The target is a Macro domain-containing protein from Pentapetalae: MWLRKGVQSLLSLPEEKHLKAEAAKKKVEEEKMSKWETLGYHSLSVKDPVSAPDTDISSDSGAVHFVYGDCTRPSKVSSSEPTIIFSCVDTSGNWGHGGMFDALARLSTSVPAAYERASEFGDLHLGDLHLIEITEDLAKGSGSPHASQWVALAVVQSYNPRRKVPRGSISIPDLERCLSKASYSAAQKSASIHMPRIGYQDGSDRSEWYTIERLLRKYAALHGINIFVYYFRRASQS

The starting design is an 82-residue minibinder: GELRIILIYFRSKESGREYRVVVLLDDDTGNIDIEIRPLDDPGLVSEQRIRPDGSSTAEFRDPDAPNLASVALRQARAIAAQ

A model of the two together, with the target as the first chain:
Amino acid sequence: MWLRKGVQSLLSLPEEKHLKAEAAKKKVEEEKMSKWETLGYHSLSVKDPVSAPDTDISSDSGAVHFVYGDCTRPSKVSSSEPTIIFSCVDTSGNWGHGGMFDALARLSTSVPAAYERASEFGDLHLGDLHLIEITEDLAKGSGSPHASQWVALAVVQSYNPRRKVPRGSISIPDLERCLSKASYSAAQKSASIHMPRIGYQDGSDRSEWYTIERLLRKYAALHGINIFVYYFRRASQS
Amino acid sequence: GELRIILIYFRSKESGREYRVVVLLDDDTGNIDIEIRPLDDPGLVSEQRIRPDGSSTAEFRDPDAPNLASVALRQARAIAAQ
Repeated sequence: MWLRKGVQSLLSLPEEKHLKAEAAKKKVEEEKMSKWETLGYHSLSVKDPVSAPDTDISSDSGAVHFVYGDCTRPSKVSSSEPTIIFSCVDTSGNWGHGGMFDALARLSTSVPAAYERASEFGDLHLGDLHLIEITEDLAKGSGSPHASQWVALAVVQSYNPRRKVPRGSISIPDLERCLSKASYSAAQKSASIHMPRIGYQDGSDRSEWYTIERLLRKYAALHGINIFVYYFRRASQS
Repeated sequence: GELRIILIYFRSKESGREYRVVVLLDDDTGNIDIEIRPLDDPGLVSEQRIRPDGSSTAEFRDPDAPNLASVALRQARAIAAQ
């Protein structure tokens, strides 16, 4: 019995080719893996994501886009499309300095004014979203109507003047509450959301930043809206 | 269904460049989304969507991104199976 098989010095050629092909595939996969060192990972599982049961699931995709530029000048969408500029604020009632605060103040003085008015009325609580319609302060003499533009101020940082660092870190639960409100509002307005990179500039670690990105993707998908996150250019613009 | 979000940090052994990869596994749509960003230039984003039928759309802005996307997806599936 085995003698017949043992005399077949040429094993089944298809079997030999199959084994060599599998070994080659495994070697290629191992070589791909060997180029990379995994530094760490985080995973999150969301069962039954928070969404309206009546939200149509087959709508065109909502997505998160990472782009270069200035989110207060959202050149990544048509000038005819409504936009919401999303920015994080604290509970202090004092308009901030630098970066996004200066850019928003240059965009419209009504933004700092609305923030300070909210403080005067005791209306700056964590998880609150203040949606401010931008009046056209920058009419260029063209006379062309512009698409509606809003600024969404997300109250996500506590403020305690008795602390060494009075402004607290971004509250992730309150940010999610604000994103839920903003993404719902964006869907109602057929608007896209435009924001700077949240948390990275304030010394947050990598895992907190990735948690924020996951929330952005969740709410973009849930409401079928586009979110644009703006980064500094790698090279100077000529 | 279940939405799984896996973030993985990688370093290239050849260049030393570090990357942040996000893998989204959506049980409801069957879509897989992969996003790759170098940590030193995070606006240079490479993306890929793999649909349930196996079709894929991608924009790779880094020569290493196609290889890293494959590696990251394999690791993400292994992590998700835990």

The binder's first strand pairs with the target strand running from Trp36 to Val46, while its helix lies against target Lys32, Met33 and Trp36. All structures and binding outcomes here are computed, and none is measured. Each candidate edits the binder of the incumbent, the best design so far.

## Candidate 1

Q: Helix residues Asn67 and Gln75 hydrogen-bond to target Trp36 and Thr38 respectively, while strand residue Glu47 has no lasting contact. Should I prioritize Glu47Leu, Asn67Glu and Gln75Thr together?

A: Yes, predicted binding rises, and this becomes the incumbent. Glu67 keeps the Trp36 bond, meets target Lys32 and forms a salt bridge with Lys35. Thr75 only grazes the target, and Leu47 stays clear. An acid beside lysines plausibly helps, though no edit is isolated.

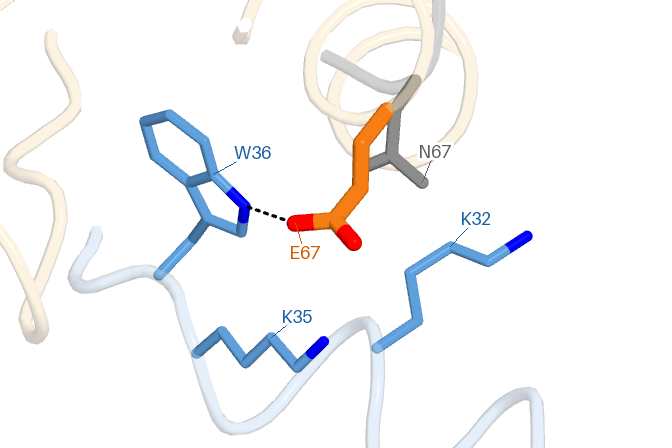
Asn67Glu beside Lys32, Lys35 and Trp36, with the old side chain gray, the new one orange and target residues blue. The close-ups each come from a single predicted structure, whose polar contacts are dashed; the text goes by what most predictions agree on, which may be fewer bonds.

## Candidate 2

Q: On the strands, Arg11 pairs backbones and charges with target Glu37, and Arg20 grazes Tyr200. Helix residue Leu68 rests against target Trp36. Does Arg11Asn with Arg20Trp and Leu68Phe exceed, retain or fall short of the incumbent's binding?

A: It falls far short in the prediction, with no reliable placement. Phenylalanine may crowd Trp36, or asparagine may weaken the strand, but the cause is unresolved.

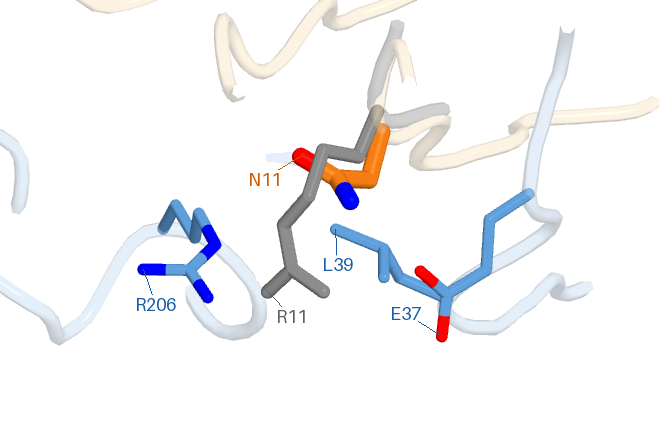
Arg11Asn overlaid on the incumbent's pose, near Glu37, Leu39 and Arg206.

## Candidate 3

Q: Helix residue Ser70 brushes target Lys32. Does Ser70Asp enhance affinity?

A: No, predicted affinity is comparable, and the incumbent stays. Asp70 forms a salt bridge with Lys32, which may be too exposed to water to add much.

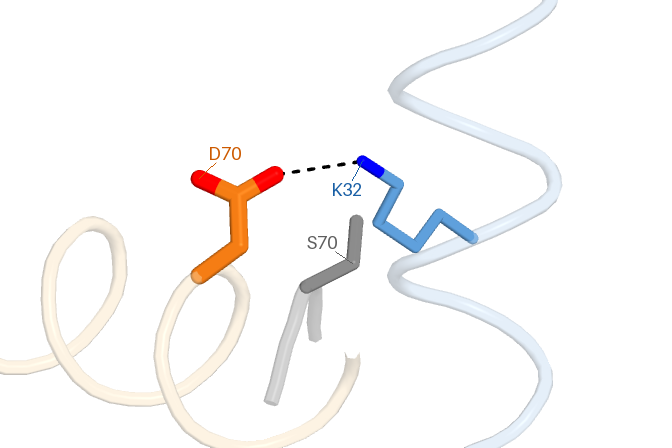
Ser70Asp beside Lys32.

## Candidate 4

Q: Strand residue Phe10 and helix residue Asp64 touch target Trp36, and second-strand Glu18 touches Leu39. Are Phe10Tyr, Glu18Asp and Asp64Asn worth prioritizing?

A: Not particularly, since predicted binding hardly changes. Tyr10 and Asn64 keep Trp36 covered, Tyr10 adds target Thr38, and the shorter Asp18 scarcely reaches Leu39. Binder Arg11 loses its salt bridge, which suggests that pairing is dispensable.

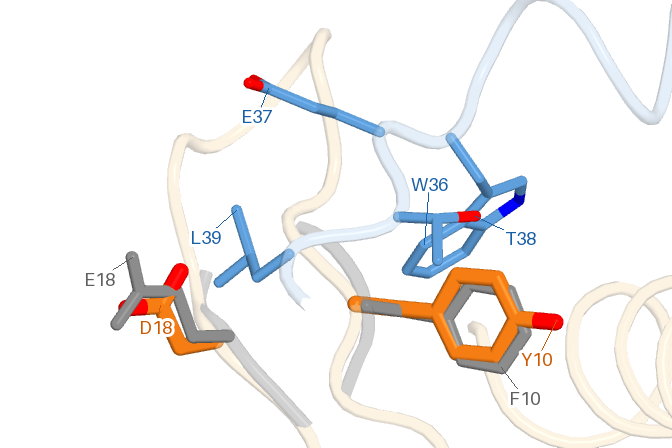
Phe10Tyr and Glu18Asp near Trp36, Glu37, Thr38 and Leu39, with the old binder overlaid on the new pose.

## Candidate 5

Q: Helix residue Val71 nestles against target Lys32, Met33 and Trp36. How does Val71Ala compare with the incumbent?

A: Its computed binding falls short. Ala71 reaches only Trp36, the binder moves, and its Glu67 loses the hydrogen bond to that ring. Valine's branched side chain probably fills space that seats the helix.

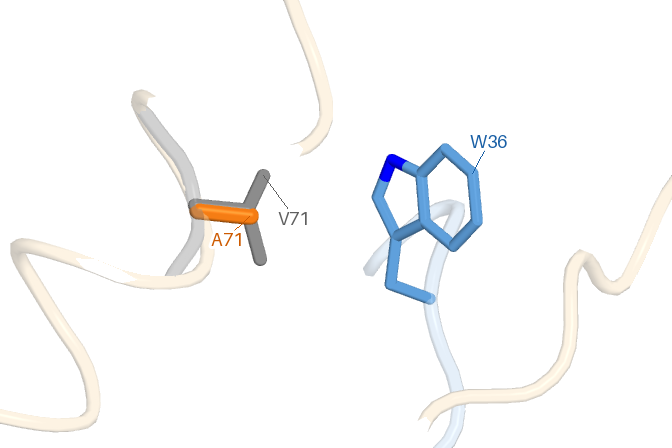
Val71Ala beside Trp36, with the old binder overlaid on the new pose.

## Candidate 6

Q: Strand residue Ile8 touches target Tyr41. In the loops, Lys13 hydrogen-bonds to the backbone of target Ser34 and Lys35, while Leu44 has no stable contact. Do Ile8Phe, Lys13Pro and Leu44Asn enhance affinity?

A: No, predicted affinity is greatly diminished, and the complex is uncertain. Proline lacks a backbone NH and could disrupt the pairing with Lys35, though the other edits may contribute.

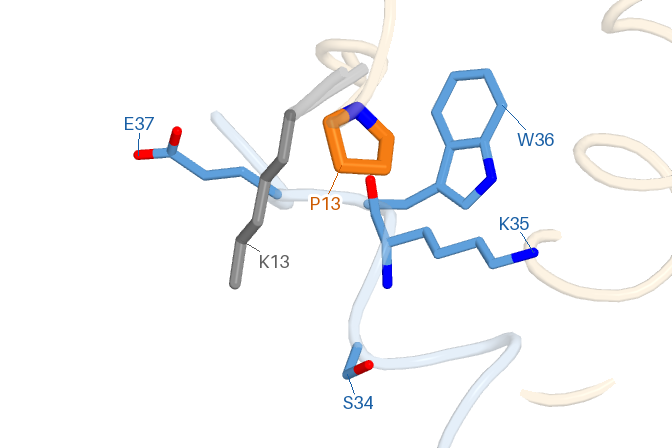
Lys13Pro overlaid on the incumbent's pose, near Ser34, Lys35, Trp36 and Glu37.

## Candidate 7

Q: First-strand residues Leu3 and Arg11 pair with target Val46 and Glu37 respectively, while the binder's loop residue Leu39 makes no regular contact. Should I prioritize Leu3Trp, Arg11Gln and Leu39Ile?

A: There is no particular reason to, as modelled binding is similar. Trp3 adds contacts with target Val46, Pro49 and Pro53, Gln11 gives up the salt bridge, and Ile39 stays clear. Both backbone pairings survive and may matter more than these side chains.

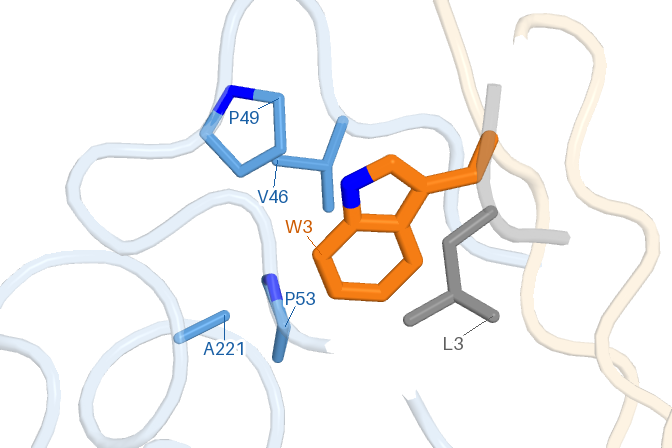
Leu3Trp near Val46, Pro49, Pro53 and Ala221.

## Candidate 8

Q: Strand residue Glu18 touches target Leu39, and helix residues Leu68 and Ile79 cover target Trp36 and Tyr41 respectively. Where do Glu18Asn, Leu68Phe and Ile79Thr leave binding?

A: Far below the incumbent's in the prediction, with no dependable docking. Leu68Phe recurs from candidate 2, making it a suspect, but the smaller, polar Thr79 could also leave Tyr41 poorly covered.

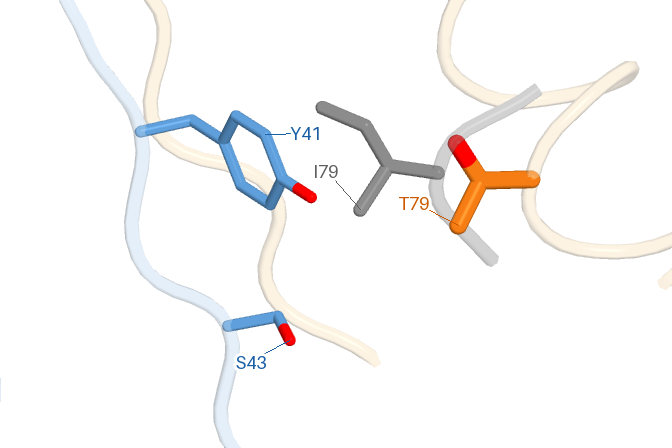
Ile79Thr overlaid on the incumbent's pose, near Tyr41 and Ser43.

## Candidate 9

Q: Strand residue Leu3 pairs with target Val46, loop residue Pro42 grazes Tyr200, and helix residue Asp64 touches Trp36. Do Leu3Met, Pro42Thr and Asp64Glu enhance affinity?

A: No, expected affinity is comparable. Met3 keeps the pairing and reaches target Arg214, Thr42 loses touch, and Glu64 still meets Trp36. The main contacts survive, which probably explains the tie.

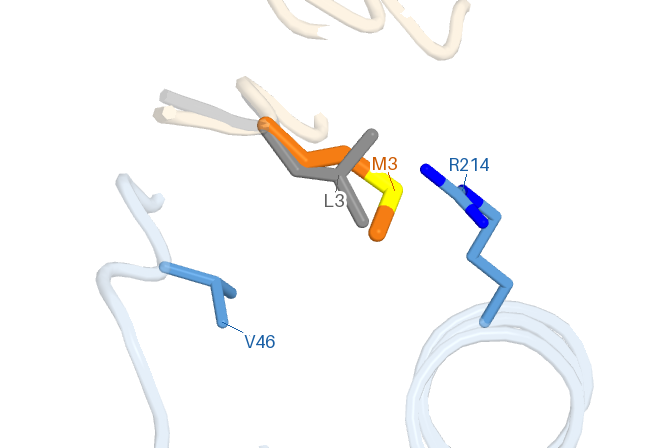
Leu3Met near Val46 and Arg214, with the old binder overlaid on the new pose.

## Candidate 10

Q: Strand residue Tyr9 pairs with the backbone of target Leu39 and Gly40 and leans on Leu39. Is Tyr9Arg a priority?

A: Not especially, because predicted binding is about level. Arg9 preserves these contacts, its long hydrocarbon stem presumably standing in for the ring.

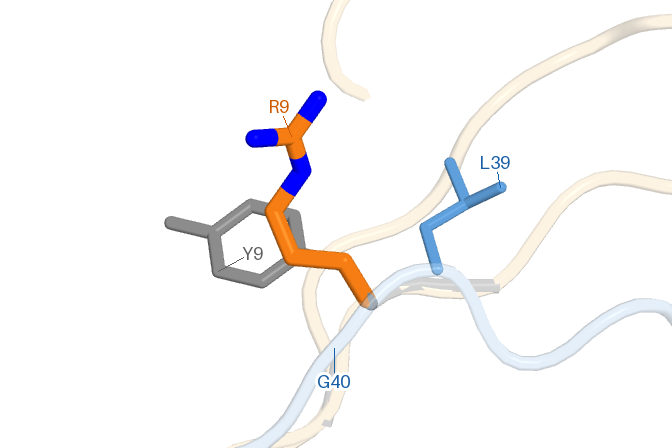
Tyr9Arg near Leu39 and Gly40, with the old binder overlaid on the new pose.

## Candidate 11

Q: Ser12, at the end of the first strand, touches target Trp36. Does Ser12Arg exceed, retain or fall short of the incumbent's binding?

A: It is predicted to exceed it by far and becomes the incumbent. Arg12 also contacts Trp36, while binder Leu3, Leu7 and Phe10 gain target Pro49, Glu213 and Thr38 respectively. Arginine's flat, charged tip may lie favorably against the aromatic ring, though the contacts alone do not establish this.

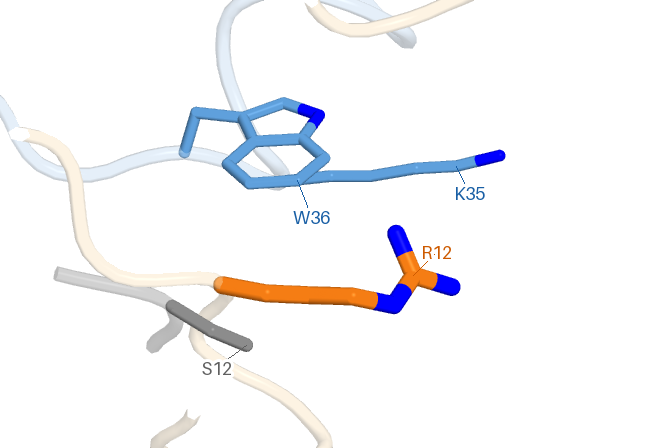
Ser12Arg beside Lys35 and Trp36.

## Candidate 12

Q: Tyr9 now touches target Arg206 and Tyr210 as well as Leu39. Strand residue Leu25 has no lasting contact, and Ser70 brushes target Lys32. Do Tyr9Arg, Leu25Phe and Ser70Asp enhance affinity?

A: No, computed affinity is diminished. Arg9 loses Arg206 and Tyr210, Asp70 bridges to Lys32, and Phe25 stays clear. Tyr9Arg and Ser70Asp were each neutral earlier, so Phe25 may disturb the fold, or the edits may combine poorly in this background.

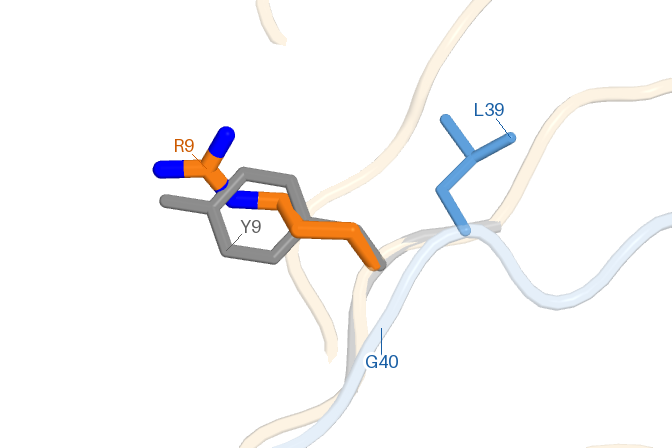
Tyr9Arg near Leu39 and Gly40, with the old binder overlaid on the new pose.

## Candidate 13

Q: Terminal Gly1 hydrogen-bonds to target Asp48, loop residue Asp41 bonds to target Tyr68, and Tyr9 touches Leu39, Arg206 and Tyr210. Should I prioritize Gly1Pro, Tyr9Phe and Asp41Ile?

A: No, predicted binding falls. Pro1 and Ile41 lose those hydrogen bonds, and Phe9 keeps its strand contacts but loses Arg206 and Tyr210. Binder Glu35 also ends up near target Glu176. Lost bonds and charge repulsion could both contribute.

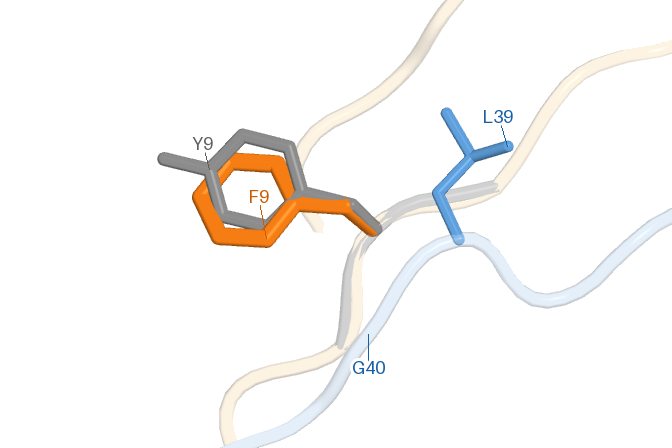
Tyr9Phe near Leu39 and Gly40, with the old binder overlaid on the new pose.

## Candidate 14

Q: Leu3 touches target Pro49, Arg12 lies against Trp36, and Glu67 engages Lys32, Lys35 and Trp36. How do Leu3Glu, Arg12Lys and Glu67Thr compare with the incumbent?

A: Modelled binding falls far short. Glu3 finds a salt bridge with target Arg233 and Lys12 still touches Trp36, but Thr67 loses both lysines and the hydrogen bond. Weaker anchoring around Trp36 is a likely cause, although positions 12 and 67 cannot be separated.

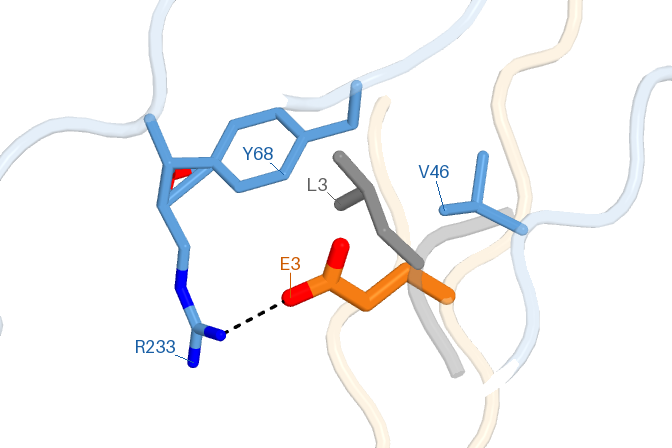
Leu3Glu near Val46, Tyr68 and Arg233, with the old binder overlaid on the new pose.

## Candidate 15

Q: Arg12 meets target Trp36. On other strands, Glu35 bridges to target Arg217 but sits near like-charged Glu213, and Thr57 grazes Asp60. Do Arg12Ser, Glu35Leu and Thr57Val enhance affinity?

A: No, predicted affinity drops sharply. Ser12 still touches Trp36, Leu35 meets target Leu222 in an altered pose, and Val57 loses contact. Undoing Ser12Arg, a large gain on its own, is the likeliest cause.

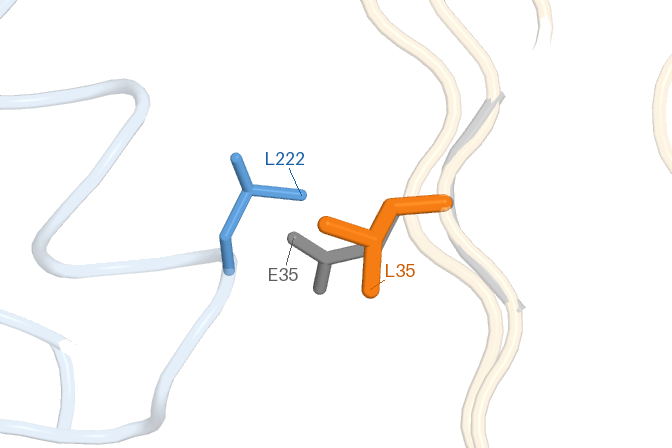
Glu35Leu beside Leu222, with the old binder overlaid on the new pose.

## Candidate 16

Q: Tyr9 and Glu18 both touch target Leu39 and Arg206, Glu18 reaching the latter by a salt bridge. Glu35 sits near target Glu213 and Arg217. Should I prioritize Tyr9Arg, Glu18Val and Glu35Ala?

A: Yes, predicted binding rises, making this the incumbent. Arg9 and Val18 keep Leu39, Ala35 meets target Leu222, and the binder shifts so its first residues engage target Arg214. Removing the acids may relieve repulsion and favor nonpolar contact, but no single edit can be credited.

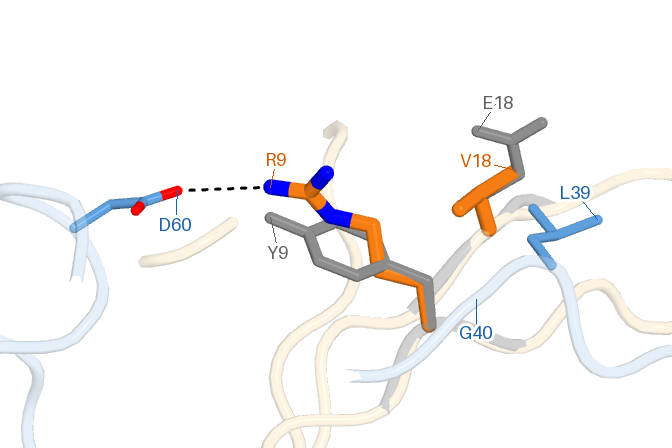
Tyr9Arg and Glu18Val near Leu39, Gly40 and Asp60, with the old binder overlaid on the new pose.

## The resulting design

Candidate 16 is best overall, with far better predicted binding than the start. It carries Tyr9Arg, Ser12Arg, Glu18Val, Glu35Ala, Glu47Leu, Asn67Glu and Gln75Thr: GELRIILIRFRRKESGRVYRVVVLLDDDTGNIDIAIRPLDDPGLVSLQRIRPDGSSTAEFRDPDAPELASVALRTARAIAAQ

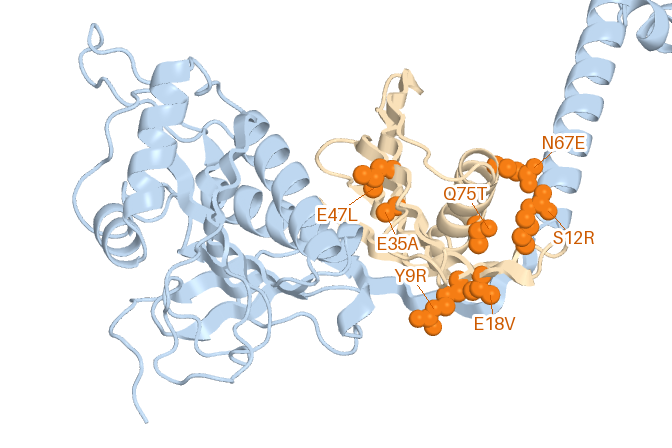
The final complex, with the target pale blue, the binder pale orange and side chains that differ from the start as orange spheres.

## What this target wants

The predictions favor a binder strand whose positions 3 to 13 pair with the target backbone from Val46 back to Lys35. Side chains at 3, 9 and 11 allow some variety.

Around target Trp36, they most clearly favor arginine at binder position 12 and valine over alanine at 71. The best design also has an aromatic ring at 10, leucine at 68 and glutamate at 67, which reaches target Lys35. Its Ile8 and Ile79 cover target Tyr41. Nonpolar residues at 18, 22, 24 and 35 meet target Leu39 or Leu222, while Asp26 and Asp28 pair with target Arg214.

The predictions argue against shrinking positions 12 or 71. Less certainly, since these edits only appear in combinations, they disfavor Pro13, Phe68, Thr79 and Lys12 with Thr67. An extra salt bridge at position 70 brings no predicted gain by itself.